# Reading substitutions in a minibinder against a DUF6082 family protein

How can one small protein complement a surface that is oily in some places and charged in others? The site on this target, a DUF6082 family protein from Streptomyces, sets tryptophans, tyrosines and methionines near a cluster of glutamates. A binder must cover nonpolar surface while leaving polar groups with partners or with water.

Target sequence: MNISTSILLAGVTAAAVGAARIVQETRHQRQRNETVLAGHQIEWLSQVSANADLAEMWAPVGVEARAYQEYMTANRMFCQLSLRNRLGFVTERQLPFHASALMNVEACRRYWARFAAVREEEAIGDEVAEKFNAAMHIAFHAHDQTQSASASAAR

Starting binder, 64 residues in three helices: DEERRLLIRIAIRILRLLRELYRRADDDGKELLKRIFFALFEKFGRDDPDISFIFNNYYFKFFE

Folding the sequences together gives this model.
């Protein structure tokens, strides 16, 4: 059994111990709570992006605090667009334009290249998130195609 | 590469469970779940950028 498996089993055990103290919340409040939690995530990412002490606290070994802040700034931009899309302020028809705008920012492209696999796993079972990620992948690949074509043409 | 995606998937599912439990917990349960979250981050997130990123994505507001 490797270290990563032991870690995850320990997490499951700790969660099971915690469950004994839980009072069940009604399920019709779930959607409102998910929107509130998304807002808390975005606020948290804003704090980490702007506060070097928090970035140092949360940055993993081998990632400098400034590099971590750059990733969290990009993460926030994707989370904000994802939330606007989920709430209907950015429609499915409007999403490709916004995705392309994100991919024009180099930090957002670096973030997507590094963490898209994590976001893909996160989206499993969530159709809205799956469609969002698909739009991001299309914009990411379209940017790569344009860069490759420009490089070839420049020769 | 498939092992990496499986690890990520398992981590996400554990953190989704913790978040679901957090939503449903009373105040004492919420405090316990915050402590479990940070203990898991300290134990497992420090050495792995993918795991660190996942913990950040499932953050509850613990710094006020």

All structures and effects on binding here come from prediction, not from laboratory tests. Each mutant is made from, and compared with, the best design so far, called the incumbent. Substitutions always refer to the binder.

## F41->I

Is the F41->I mutant predicted to be better, worse or tied?

Result: Worse. In the incumbent, F41 on helix 2 rests against target W58. With isoleucine, the complex cannot be modelled reliably, so there are no new contacts to read. A branched side chain may be a poor replacement for a flat ring beside tryptophan.

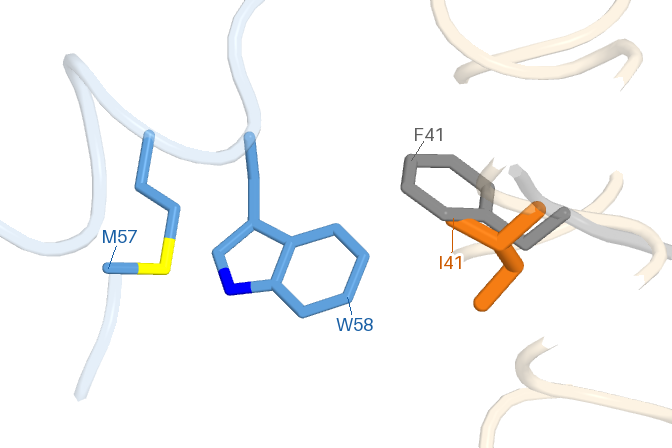
F41->I near target M57 and W58, with the old side chain in gray, the new one in orange and target residues in blue. Dashes in these pictures mark polar contacts in a single prediction; some don't hold up in repeat predictions, and the text doesn't count them.

## F41->T

Does F41->T retain, exceed or fall short of the incumbent's predicted binding?

Result: It falls short. Again no dependable binding arrangement emerges. Threonine is smaller and more polar than phenylalanine, and presumably cannot replace the ring's contact with target W58. The starting design remains the incumbent.

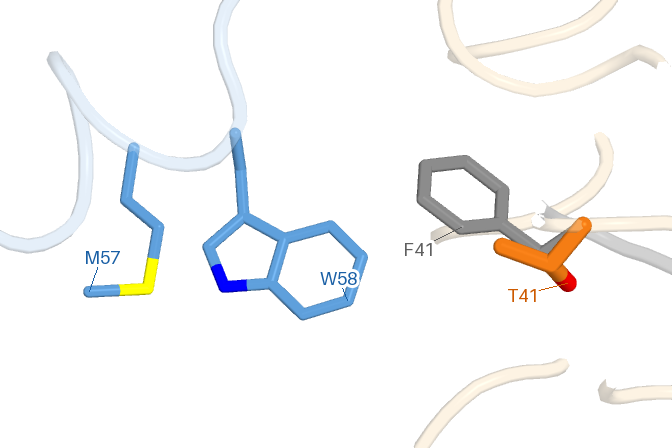
F41->T with target M57 and W58.

## F60->S

Is F60->S deleterious to predicted binding?

Result: No, it is advantageous, and the mutant becomes the incumbent. On helix 3, F60 touches target L37, whereas serine sits against target H40 and W44. Binder R5 also reaches target A117, although some nonpolar contacts elsewhere disappear. A small polar residue may fit this edge more comfortably than a bulky ring.

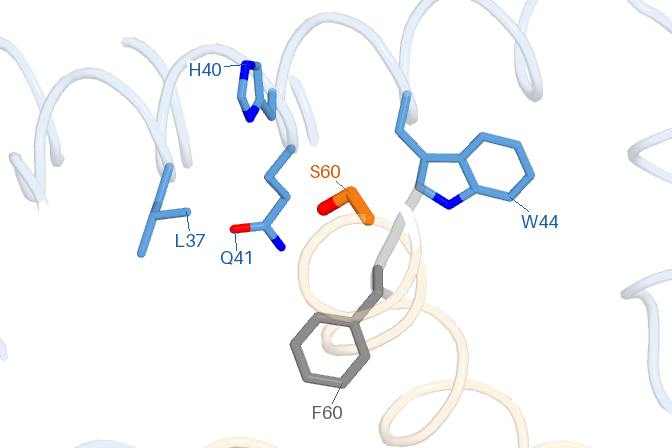
F60->S among target L37, H40, Q41 and W44.

## F44->Y

Does F44->Y favor or disfavor binding in the model?

Result: It does neither, and is not kept. F44, on helix 2, only grazes target T5, and tyrosine finds no consistent partner. The added hydroxyl seems to have little to act on.

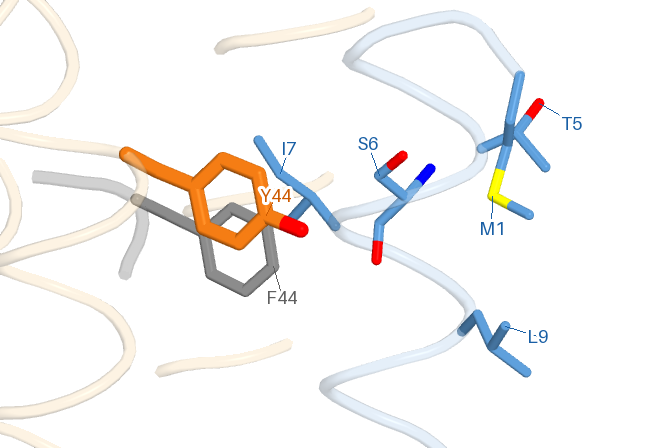
F44->Y near target M1, T5, S6, I7 and L9.

## R9->Y

Is R9->Y expected to sacrifice binding strength?

Result: Yes, and the incumbent stands. R9 on helix 1 forms a salt bridge with target E121, which tyrosine merely brushes. The bridge from binder R5 to target E120 also goes. Binder D26 and D28 gain bridges to target R21, but these apparently cannot make up for the lost charge pairing at the glutamates.

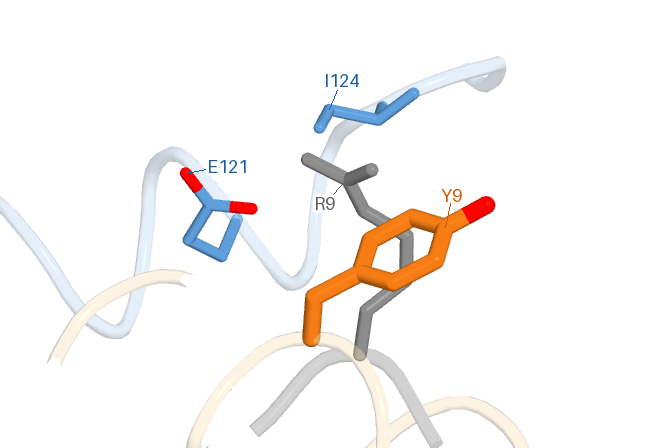
R9->Y beside target E121 and I124.

## E64->N

Does E64->N weaken predicted binding?

Result: No, binding looks unaffected, and E64 stays. This last residue of the binder leans on target H40. Asparagine keeps that contact and adds a hydrogen bond through its backbone. At a chain end, which is probably mobile and wet, such a bond may be worth little.

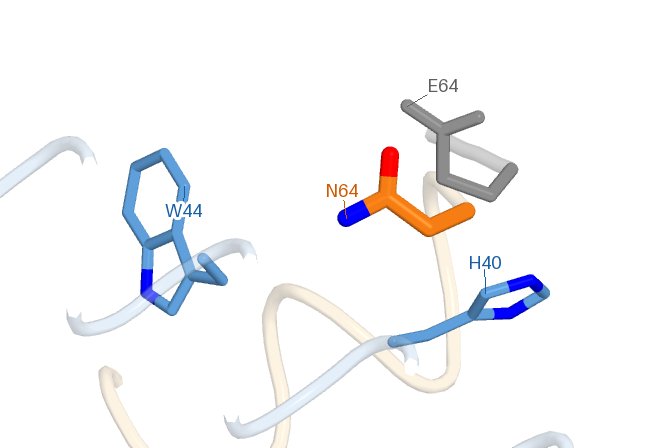
E64->N with target H40 and W44.

## I14->L

Does the model rate I14->L as better, worse or a tie?

Result: A tie, so it is not carried forward. Neither isoleucine nor leucine at this helix 1 position holds a lasting contact with the target in this comparison. Binder F38 regains a contact with target W58, without evident benefit.

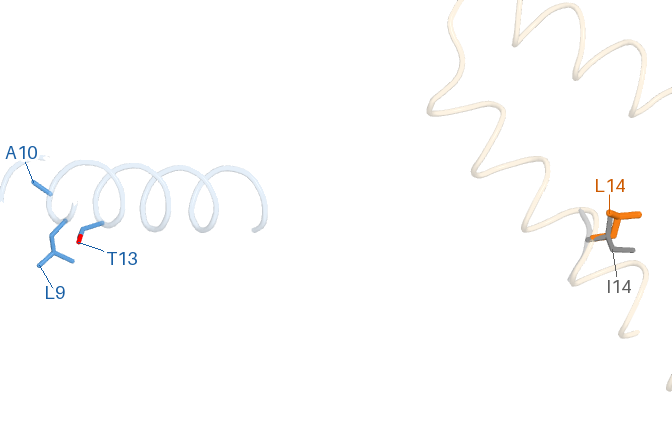
I14->L near target L9, A10 and T13.

## S52->N

Does the predicted binding of S52->N match, exceed or trail the incumbent's?

Result: It exceeds it, and N52 joins S60 in the new incumbent. S52, on helix 3, hydrogen-bonds to the backbone of target W58 and touches target P60. Asparagine preserves both interactions and extends to target Y68, contacting it and forming a hydrogen bond. Binder N56 gains a bond to that tyrosine too. The longer amide plausibly helps by reaching a new partner while keeping the old ones.

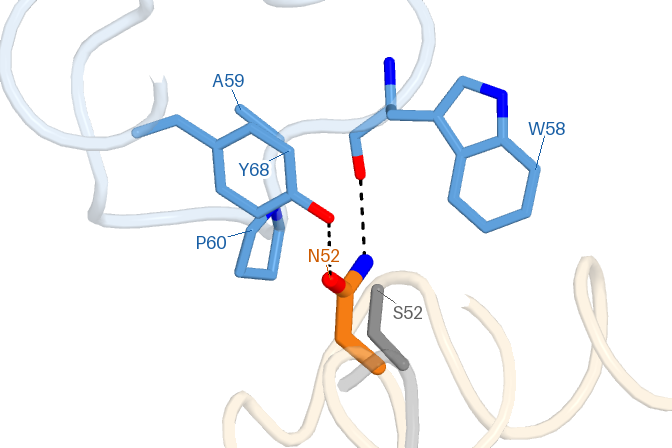
S52->N among target W58, A59, P60 and Y68.

## N56->D

Is N56->D predicted to harm binding?

Result: Yes, severely, and N56 is retained. This helix 3 asparagine hydrogen-bonds to target W44 and Y68 while nestling against W44 and W58. With aspartate, the model finds no trustworthy placement for the binder. The two side chains are nearly the same shape, so the likely cost is burying a negative charge among aromatic rings.

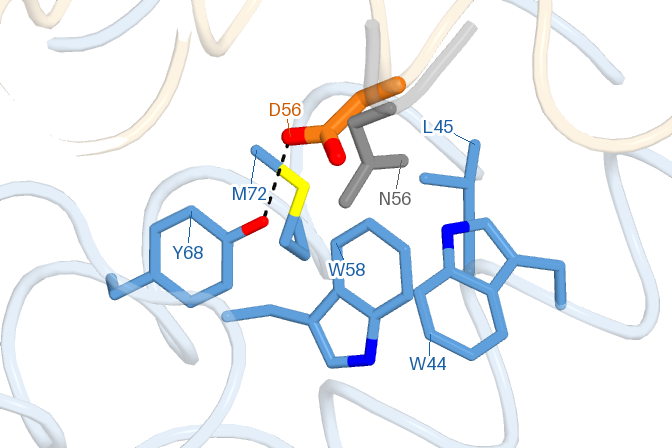
N56->D surrounded by target W44, L45, W58, Y68 and M72.

## L17->R and G45->F

Do L17->R and G45->F together favor or disfavor predicted binding?

Result: They do neither, and both are set aside. On helix 1, L17 touches target A15, while arginine has no regular partner. In the loop after helix 2, G45 skims target P60, while phenylalanine reaches target L8. Binder R46 loses its backbone hydrogen bond to target V61, but binder D47 gains a bond there. Gains and losses may cancel, though the pair cannot reveal either substitution's own effect.

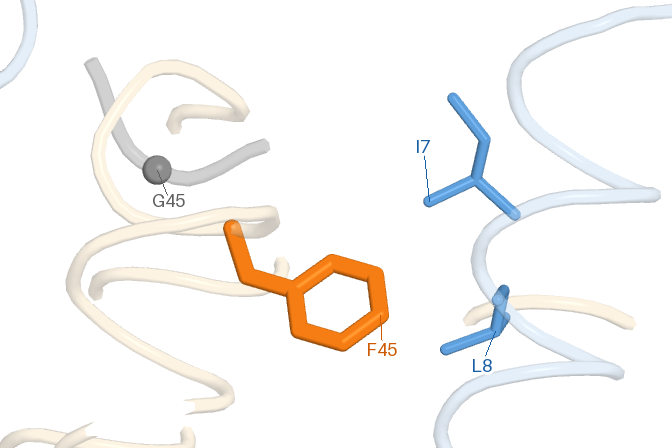
G45->F near target I7 and L8.

## F41->M

Does F41->M cost binding strength in the prediction?

Result: Yes, a great deal, so F41 stays. Methionine still touches target W58, as phenylalanine does, but the binder shifts. Its R5 loses the salt bridge to target E120, and its R24 comes close to target R30, a like charge. The rigid ring may set the binder's position in a way a flexible chain cannot.

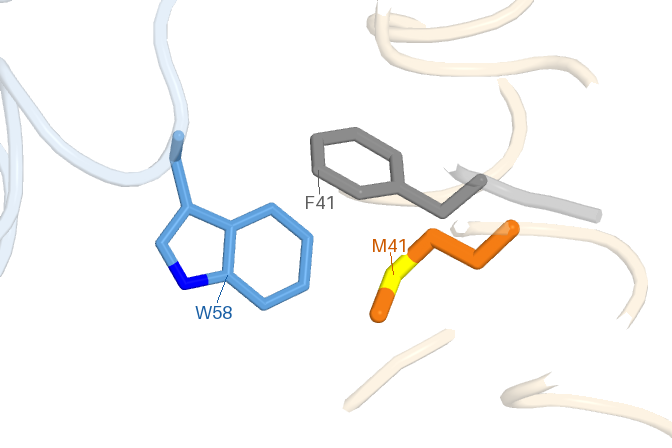
F41->M beside target W58.

## R46->M

Is R46->M expected to weaken binding?

Result: Yes, greatly, and it is discarded. From the loop before helix 3, R46 hydrogen-bonds to the backbone of target M57 and pairs backbone to backbone with target V61. Methionine keeps the V61 bond and touches target W58, but cannot donate the bond to M57. Binder R5 also loses its bridge to target E120, and binder I8 leaves target V118. The arginine seems to be a polar anchor that extra nonpolar contact does not replace.

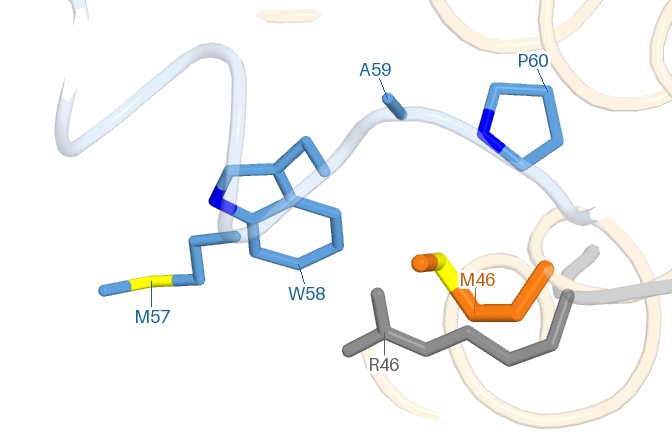
R46->M with target M57, W58, A59 and P60.

## F38->M and N56->V

Is the mutant with F38->M and N56->V modelled as better, worse or tied?

Result: Better, and both substitutions enter the incumbent. Position 38, on helix 2, has no persistent target contact before or after. At 56, valine gives up asparagine's side-chain hydrogen bonds, but bonds to target W44 through its backbone, stays against W44 and W58, and adds target M72. A neutral, nonpolar side chain plausibly suits this pocket, consistent with the aspartate result. Still, neither substitution is tested alone, so the gain belongs to the pair.

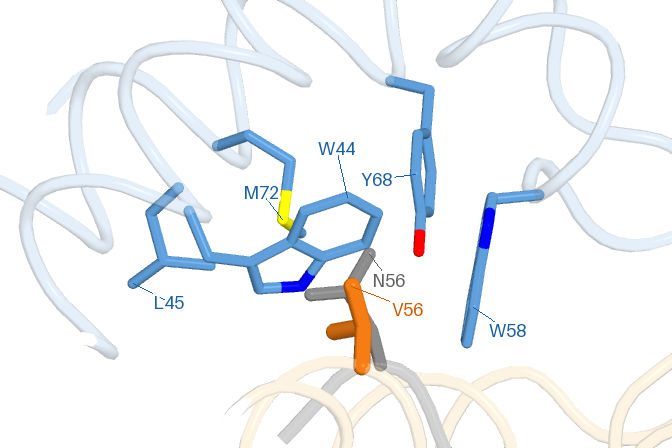
N56->V among target W44, L45, W58, Y68 and M72.

## I8->T and F55->I

With I8->T and F55->I, does predicted binding hold, rise or fall?

Result: It falls sharply, and neither is kept. Threonine at 8, on helix 1, meets target V118 and E121 just as isoleucine does. Position 55, on helix 3, makes only glancing contact with target W58 either way. Binder R5 loses its bridge to target E120, but the contacts otherwise leave so large a drop unexplained, and neither substitution can be singled out.

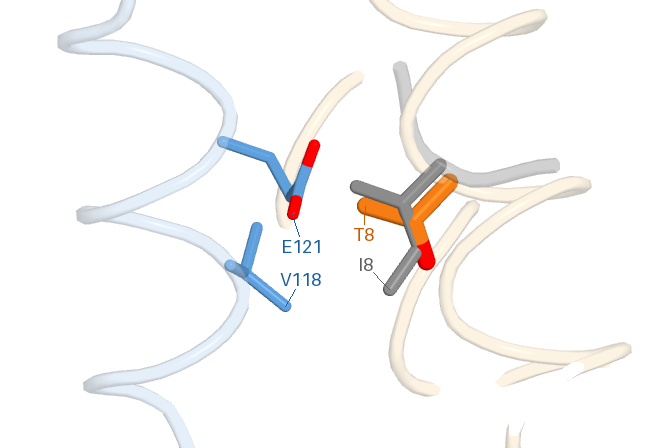
I8->T beside target V118 and E121.

## F53->M

Is F53->M detrimental to modelled binding?

Result: No, it is beneficial, and the mutant takes over as incumbent. F53, on helix 3, lies against target N75, Y111, F115, V118 and R119. Methionine keeps Y111 and F115, releases the others and picks up target M72. Binder P49 now reaches target F115, while binder I54 leaves target V118. A flexible chain may fit this hollow better than a ring, even with fewer neighbors.

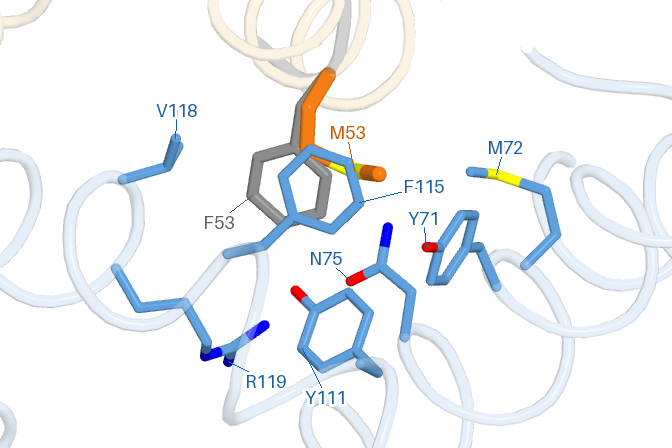
F53->M among target Y71, M72, N75, Y111, F115, V118 and R119.

## R9->Q and F41->L

Do R9->Q and F41->L favor or disfavor binding in the model?

Result: They strongly disfavor it, and the incumbent stands. Glutamine replaces the salt bridge to target E121 with neutral hydrogen bonding. Leucine still touches target W58 and adds W44, but the binder moves, and its R5 loses target A117 and E120. Blame cannot be divided, although the outcome agrees with the single substitutions at both positions.

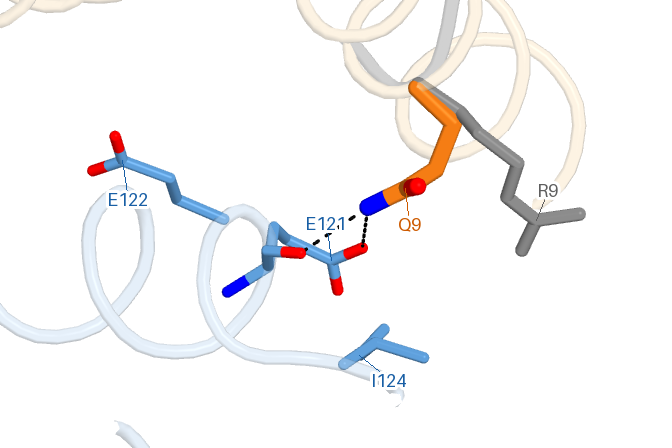
R9->Q near target E121, E122 and I124, with the old binder laid onto the new pose.

## The resulting design

The best design carries F38->M, S52->N, F53->M, N56->V and F60->S. It is predicted to bind far better than the start, and its interface is modelled with confidence.

Final sequence: DEERRLLIRIAIRILRLLRELYRRADDDGKELLKRIFMALFEKFGRDDPDINMIFVNYYSKFFE

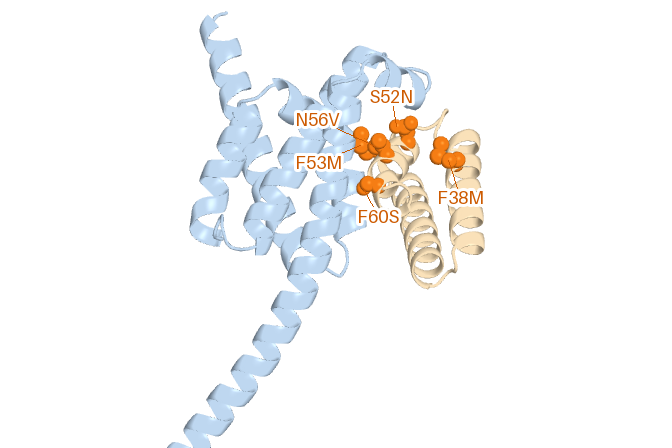
The whole final complex, with the target in pale blue, the binder in pale orange and side chains that differ from the start as orange spheres.

## What this target wants from a binder

The predictions favor positive charge on helix 1. Binder R5, R9 and R16 pair with target E120, E121 and E122, while binder I8 and I12 supply nonpolar contact alongside. Loss of the bridge from R5 to E120 recurs in weaker mutants, though it may be a symptom rather than a cause.

Around target W58, they favor phenylalanine at binder position 41, arginine at 46 to bond to the nearby backbone, and asparagine at 52 to link that backbone with target Y68.

Elsewhere on helix 3, they favor flexible, nonpolar methionine at 53 against target M72, Y111 and F115, and small, polar serine at 60. Position 56 needs an uncharged residue against target W44 and W58, with valine favored in combination with M38. Binder D50 pairs with target R114, and binder Y59 covers the tryptophans, though neither is varied.

The predictions argue against a negative charge at 56, smaller or nonaromatic residues at 41, removing the arginine at 9 or 46, and combining I8->T with F55->I. The mild changes at peripheral positions 14, 44 and 64 offer no predicted gain.